A tyrosine set in a helix, with an acidic strand and acidic loops nearby, marked this site on a helix-turn-helix domain-containing protein from Micrococcales. The binder was an antibody Fv. All structures and binding effects described here came from prediction, not from laboratory measurement.

Target: MTDSTITVTAKRWTHGWELHIGSEDVTQVGSLAHADQQIRDYLDTMDPDVDHSQWTINLVPDQGYEEISQARQARREAEAAEALAAQKIRHVVHTMRHSRGYSITDTAALLGISRARVSQLEKGTDDLVA

Starting design: VH: EVQLVESGGGLVQPGGSLRLSCAASGFTSIFGWIHWVRQSPGKGLEWVARIRIDTGISRYADSVKGRFTISADTSKNTAYLQMNSLRAEDTAIYYCSRLRYTRSGLRSYWGQGTLVTVSS VL: DIQMTQSPILLSASVGDRVTITCRASQDISNKLAWYQQRTNGSPRLLIYSASNLGSGVPSRFSGSRSGTDFTLTISSLQPEDEADYYCQQYHGKPWTFGAGTKVEIK

Folding the sequences together gives this model.
């Protein structure tokens, strides 16, 4: 399945939220909790040959977008940094435990983590976190 | 505002060809399907073909497959229906149409139609 | 192709009457059913989409409903401007198909 993403701008008004799609299409919901389904109904009506059940819907407000975008980016960067740190620590644990023969207790002390955490990291499970 | 204007209809003999145009104004939809629908006294409304302007993906009714080709020119906001091997039963008023979502619901836009007469 | 059987073909009624037009699909089409109005010398106009949703700018006297493969258009109080041909159209399967139409006349 190719890239399947749509960006929809949410605009607050007296009776709920307008959902603006492109330059000319608008629909609406009373609460943003219903926005995903409303947008999928729009997609299924306007693009009937395509299955939209797995499309990514990017709902963005018309106000405060830059601040929200910056906060989202900061969180993604923090998550990526955490994943990289976990990958590096697993590698170091493997080296200390298996290449250098250090005990679990000594490995934990050198890394500043618990013995239980060394054991978890050592189990050799495939790391699916990118 | 959205307006659709059909053109290119006329009188043609069986076996002949015509090209219809649907000029659209005031639309910038990201999912821009343009439809051709025809209407005749004997068959009422009959969907003929549609094209998605941004991708060129097209669909046809079985009655016109192999004879009609729908195309689009995005720089002119115009869809075309090339009709070959015309038959008497293709005689109809041909409309183009499209949809737009508005806050108050879905709306369809239709041109005024262009008459195609296939007669010997 | 999915056939849409529409009835009645002709309906004659008085201003103020409740008018009901039916459309039956030859197979399941979910709620992918639209109703169109076409006045004399006019182009078609969308009245109802998704079986029961009112089109933009359409008066609330129009409504649509679904029971299985049977679909109904109702005009709760017929007005003079409602004299027209009415068509159902399915957009579930390819090709999209219309019913044969119902002519509504004012007595």

Binder residues carry H: (heavy chain) or L: (light chain), and target residues have no prefix. Numbering is sequential along each chain. Initially, CDR-H1 lay against S23 to D25 and the helix bearing Y42, CDR-H3 ran along the V26 strand, and CDR-H2 and CDR-L3 faced D47 to D49.

## Round 1: H:L99P and H:Y101G

In CDR-H3, H:L99 rested against M46. H:Y101 packed against D25, Y42, T45 and M46, hydrogen-bonded to T45, and bonded through its backbone to D25 and V26. Predicted affinity was lower with both replaced, and no reliable pose emerged. Lost packing or an altered loop shape could be responsible.

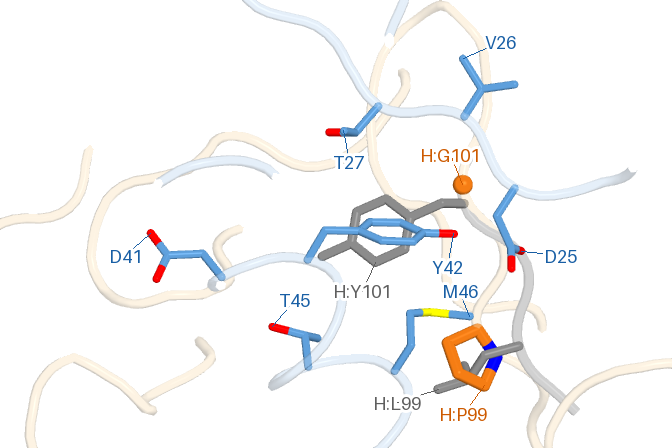
H:L99P and H:Y101G near Y42, T45 and M46, with old side chains gray, new ones orange and target residues blue. Dashes in these pictures mark polar contacts in a single prediction; the text counts only contacts that most of the models share.

## Round 2: H:R98Q and H:L106D

Also in CDR-H3, H:R98 formed a salt bridge with E24, while H:L106 grazed T45 and M46. The pair gave lower predicted affinity and an uncertain pose. Both edits made the loop more negative, which probably suited this acidic surface poorly.

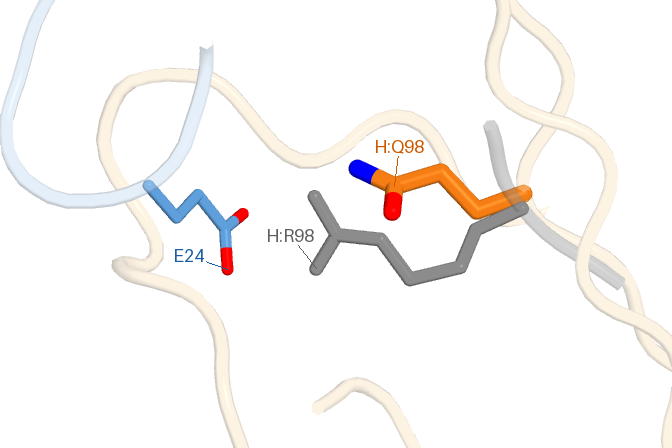
H:R98Q beside E24, with the variant laid onto the earlier pose.

## Round 3: H:R100Y

H:R100 lay against E24 and hydrogen-bonded to its backbone. With tyrosine, predicted affinity was lower. The model could not place the binder confidently, perhaps because a rigid, neutral ring had replaced a flexible cation beside acidic residues.

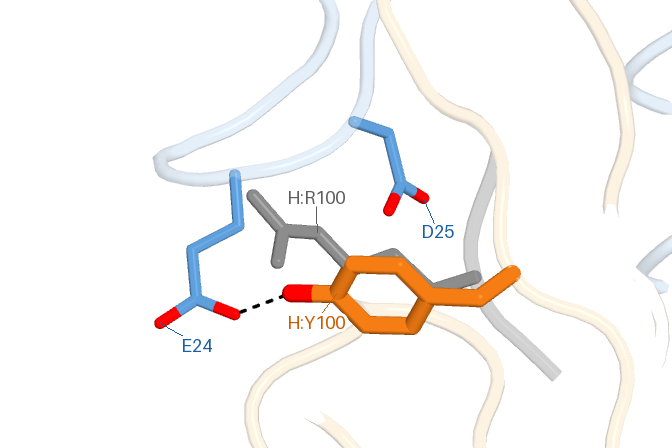
H:R100Y near E24 and D25.

## Round 4: H:Y101Q

This edit changed only the tyrosine spanning the D25 strand and the Y42 helix. Predicted affinity came out lower, without a dependable pose. Glutamine can hydrogen-bond but presumably could not supply the ring's broad packing surface.

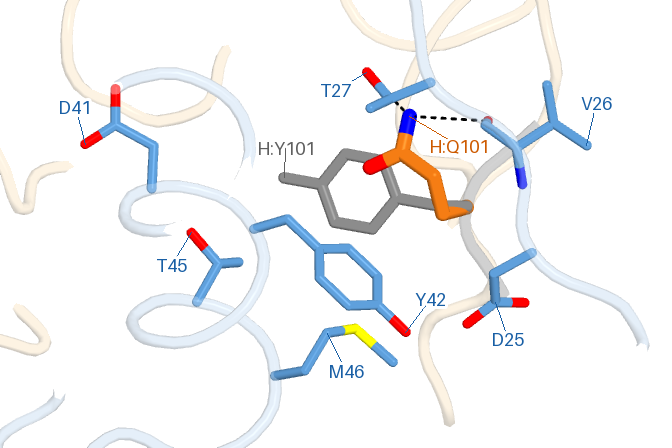
H:Y101Q among D25, V26, Y42, T45 and M46.

## Round 5: H:G26S

H:G26, in CDR-H1, only brushed E24. Serine gave higher predicted affinity, and this variant became the working design. H:S26 made no lasting target contact, but the H:T28 backbone gained a hydrogen bond to S23 and H:R59 packed against D49. The benefit may have been indirect, since serine restricts a backbone more than glycine does.

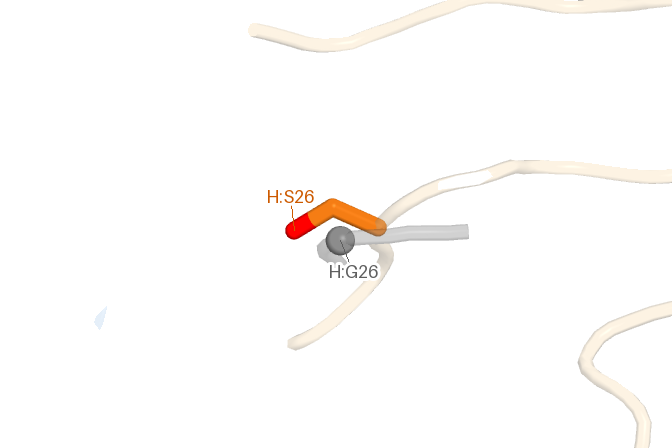
H:G26S, with no target residue close enough to draw.

## Round 6: H:S108A

H:S108, in CDR-H3, had no consistent contact with the target. Predicted affinity was essentially unchanged, and the edit was not kept. Alanine also stayed clear of the target, suggesting the hydroxyl mattered little.

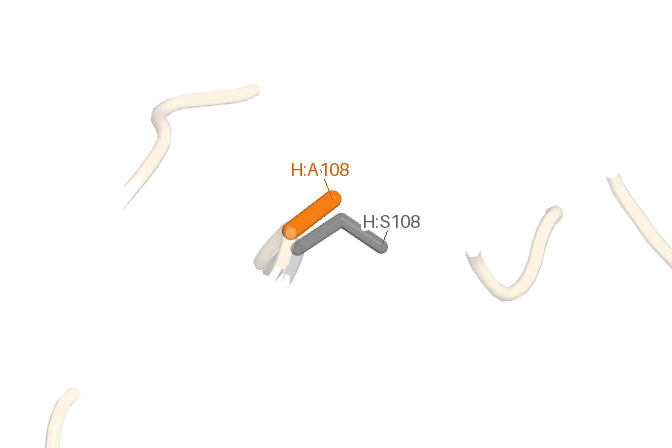
H:S108A, with no target residue near enough to show.

## Round 7: H:Y101R

Arginine replaced the tyrosine packed against D25, Y42, T45 and M46. Much lower predicted affinity followed, and the pose was unreliable. Even next to D25, positive charge apparently could not substitute for the ring's fit.

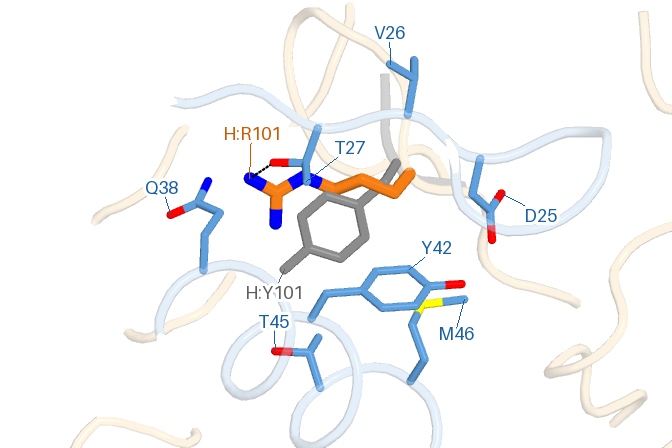
H:Y101R near D25, Y42, T45 and M46.

## Round 8: H:T28N and H:W33M

In CDR-H1, H:T28 hydrogen-bonded to S23 and E24, and H:W33 to the M46 backbone. Predicted affinity was much higher, so both edits joined H:G26S in the working design.

H:N28 hydrogen-bonded to the backbones of I21, S23 and E24 and to the side chains of S23, D25 and Y42, while packing against G22, E24 and D25. H:M33 lay against D47. Nearby, H:S26 now bonded to E24, and H:S29 shifted from E24 and D25 to S23. An amide that both donates and accepts hydrogen bonds plausibly suited this polar turn, although the edits' separate contributions were not resolved.

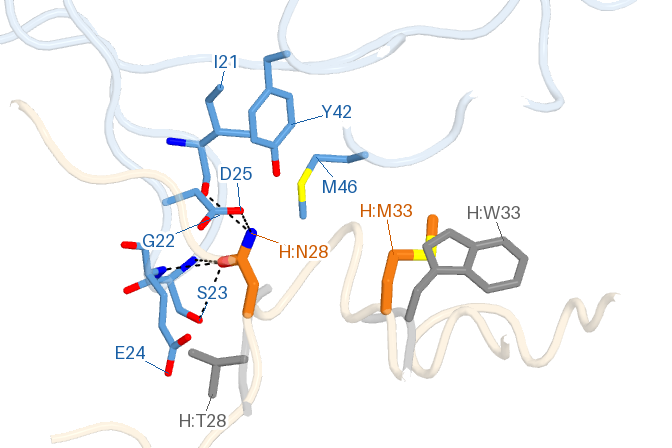
H:T28N and H:W33M with I21 to D25, Y42 and M46.

## Round 9: L:K32S

L:K32, in CDR-L1, made only glancing contact with D44. The edit left predicted affinity about level and was not adopted. Serine made no regular contact, so the lysine had probably contributed little.

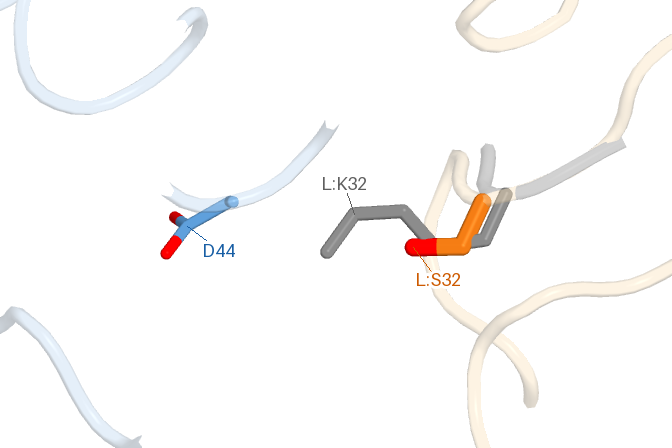
L:K32S near D44.

## Round 10: H:Y101E and L:K32R

These edits replaced the tyrosine lying between strand and helix and the lysine skimming D44. Predicted affinity was far lower, with no trustworthy pose. Glutamate, lacking the ring and facing D25, was the likelier cause, though neither edit was tested alone.

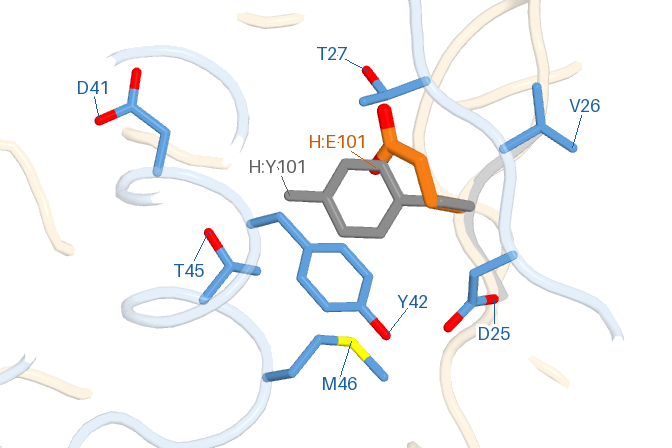
H:Y101E near D25, Y42, T45 and M46, with the variant laid onto the earlier pose.

## Round 11: H:R50L and H:R59F

In CDR-H2, H:R50 formed salt bridges with D47 and D49, and H:R59 with D49. The hydrophobic replacements gave much lower predicted affinity. Leucine lost touch with the target, phenylalanine just reached D49, and H:N28 lost contacts along I21 to S23. Depriving the aspartates of these charge partners probably explained much of the loss.

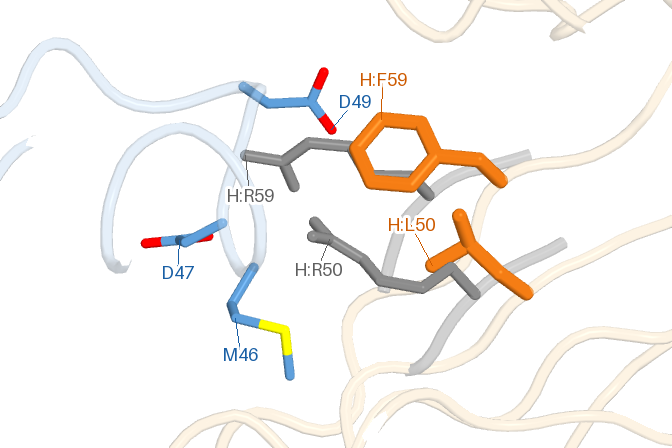
H:R50L and H:R59F near M46, D47 and D49.

## Round 12: H:I30M

H:I30, in CDR-H1, nestled against I6, I21 and G22. With methionine, predicted affinity was markedly lower. The new side chain touched the same residues and H:R52 gained a salt bridge to D47, but H:N28 lost its backbone partners I21 and S23 and its packing against G22. Branched isoleucine may have held the loop in place for its neighbor.

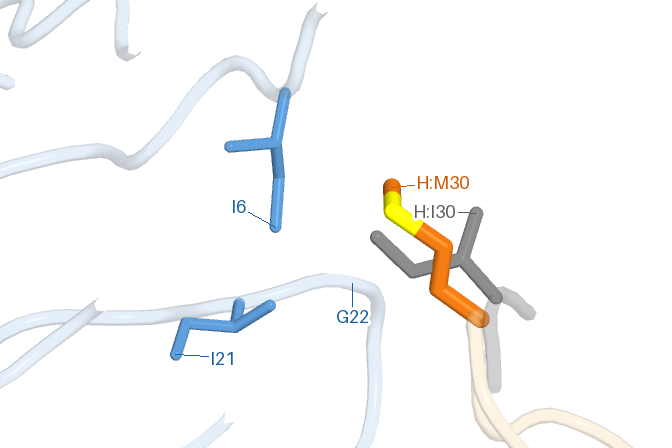
H:I30M against I6, I21 and G22.

## Round 13: H:N28I

H:N28 tied the I21 to D25 turn to Y42 through hydrogen bonds. Predicted affinity was far lower with isoleucine. H:I28 only packed against S23 and bonded to it through its own backbone, while H:S26 lost E24 and H:S29 moved from S23 to D25. A hydrocarbon side chain evidently could not replace the amide's bonds.

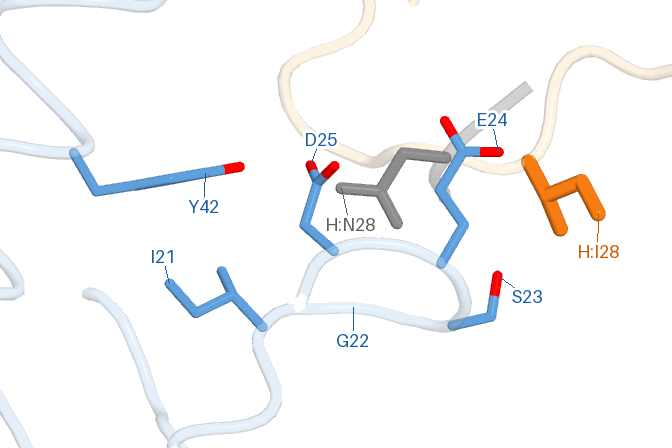
H:N28I beside I21 to D25 and Y42.

## Round 14: H:T102I

H:T102, in CDR-H3, paired backbone to backbone with V26. There was no appreciable change in predicted affinity, and the working design kept threonine. Isoleucine preserved the pairing, as might be expected of another beta-branched residue making a main-chain contact.

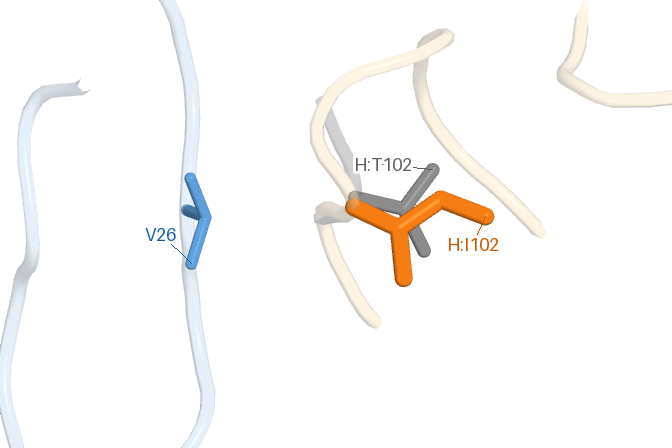
H:T102I alongside V26.

## Round 15: H:N28T and H:R103K

H:N28 engaged the turn and Y42. H:R103, in CDR-H3, packed against W13, E18 and Q28, formed a salt bridge with E18 and bonded through its backbone to Q28. Together the edits gave much lower predicted affinity.

Threonine reached only S23 and E24, and H:I30 lost I6. Lysine kept the salt bridge and backbone bond and touched V26, but no longer packed against W13 or Q28. Losing either the amide or arginine's flat guanidinium group could have mattered.

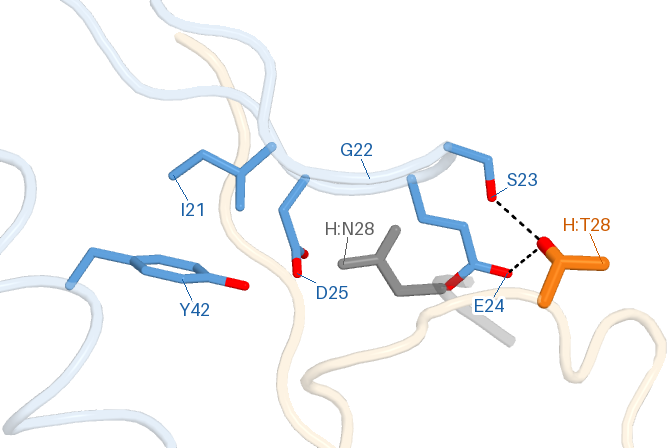
H:N28T beside I21 to D25 and Y42.

## Round 16: H:N28K and H:F31M

Near the hydrogen-bonding H:N28, H:F31 packed against Y42, L43, D47 and W55. Predicted affinity was sharply lower for this variant. Lysine touched only E24, without a salt bridge, and methionine kept Y42 and L43 but lost D47 and W55. Both flexible chains seemed to fit less fully than their predecessors.

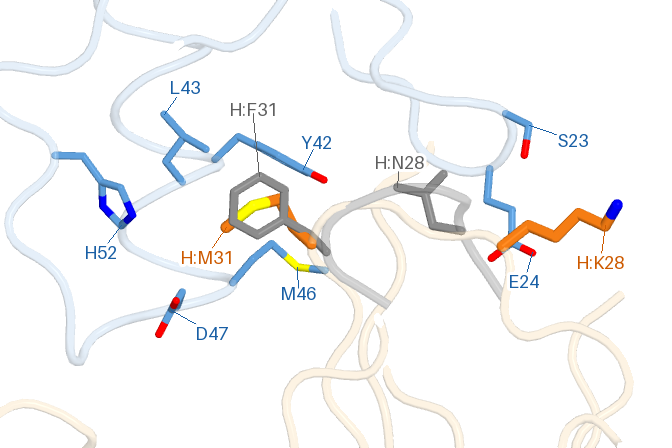
H:N28K and H:F31M near S23, E24, Y42, L43 and D47.

## Round 17: H:Y101H and H:R103Y

H:Y101 bridged strand and helix, while H:R103 lay against W13 and paired with E18. The result was far lower predicted affinity and an unresolved pose. Histidine's smaller ring and the loss of charge beside E18 were both plausible causes.

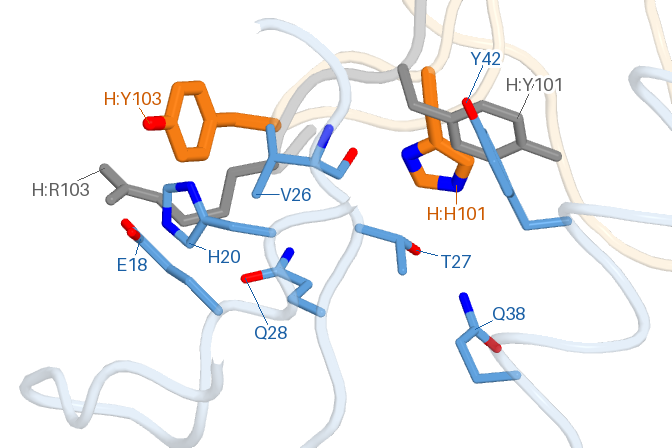
H:Y101H and H:R103Y near E18, V26, Q28 and Y42.

## What the predictions favored

The best design, from round 8, carried H:G26S, H:T28N and H:W33M. Its predicted affinity was much higher than the starting design's, and its interface was modelled confidently.

Final design: VH: EVQLVESGGGLVQPGGSLRLSCAASSFNSIFGMIHWVRQSPGKGLEWVARIRIDTGISRYADSVKGRFTISADTSKNTAYLQMNSLRAEDTAIYYCSRLRYTRSGLRSYWGQGTLVTVSS VL: DIQMTQSPILLSASVGDRVTITCRASQDISNKLAWYQQRTNGSPRLLIYSASNLGSGVPSRFSGSRSGTDFTLTISSLQPEDEADYYCQQYHGKPWTFGAGTKVEIK

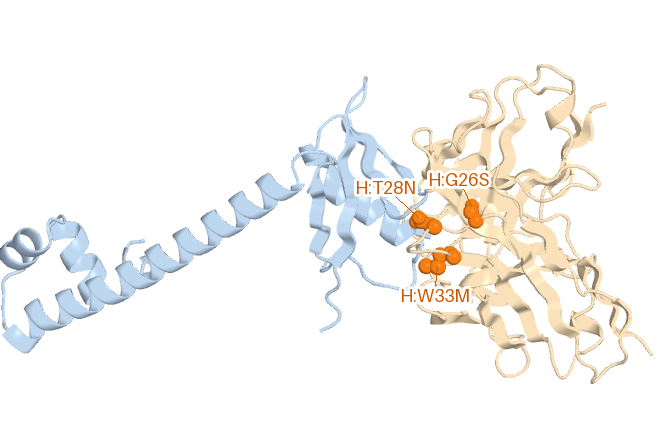
The final complex, target pale blue and binder pale orange, with side chains that differ from the start as orange spheres.

The predictions favored close fit around Y42: tyrosine at H:101, between strand and helix, and asparagine at H:28, bonding into the I21 to D25 turn. They also favored isoleucine at H:30 against I6 and I21, and serine over glycine at H:26. Phenylalanine at H:31 and leucine at H:99 supplied packing, and methionine at H:33 touched D47, though none was tested alone.

The surrounding acids were best met by positive side chains, with H:R98 at E24, H:R103 at E18, and H:R50, H:R59 and L:K94 at the D47 to D49 loop, although the evidence came from paired edits or contacts alone. Arginine was also preferred to tyrosine at H:100. H:102, H:108 and L:32 tolerated the single edits tried. The changes to avoid were replacing H:Y101 or H:N28, even with a positive residue, putting methionine at H:30, and stripping the arginines that faced the acids.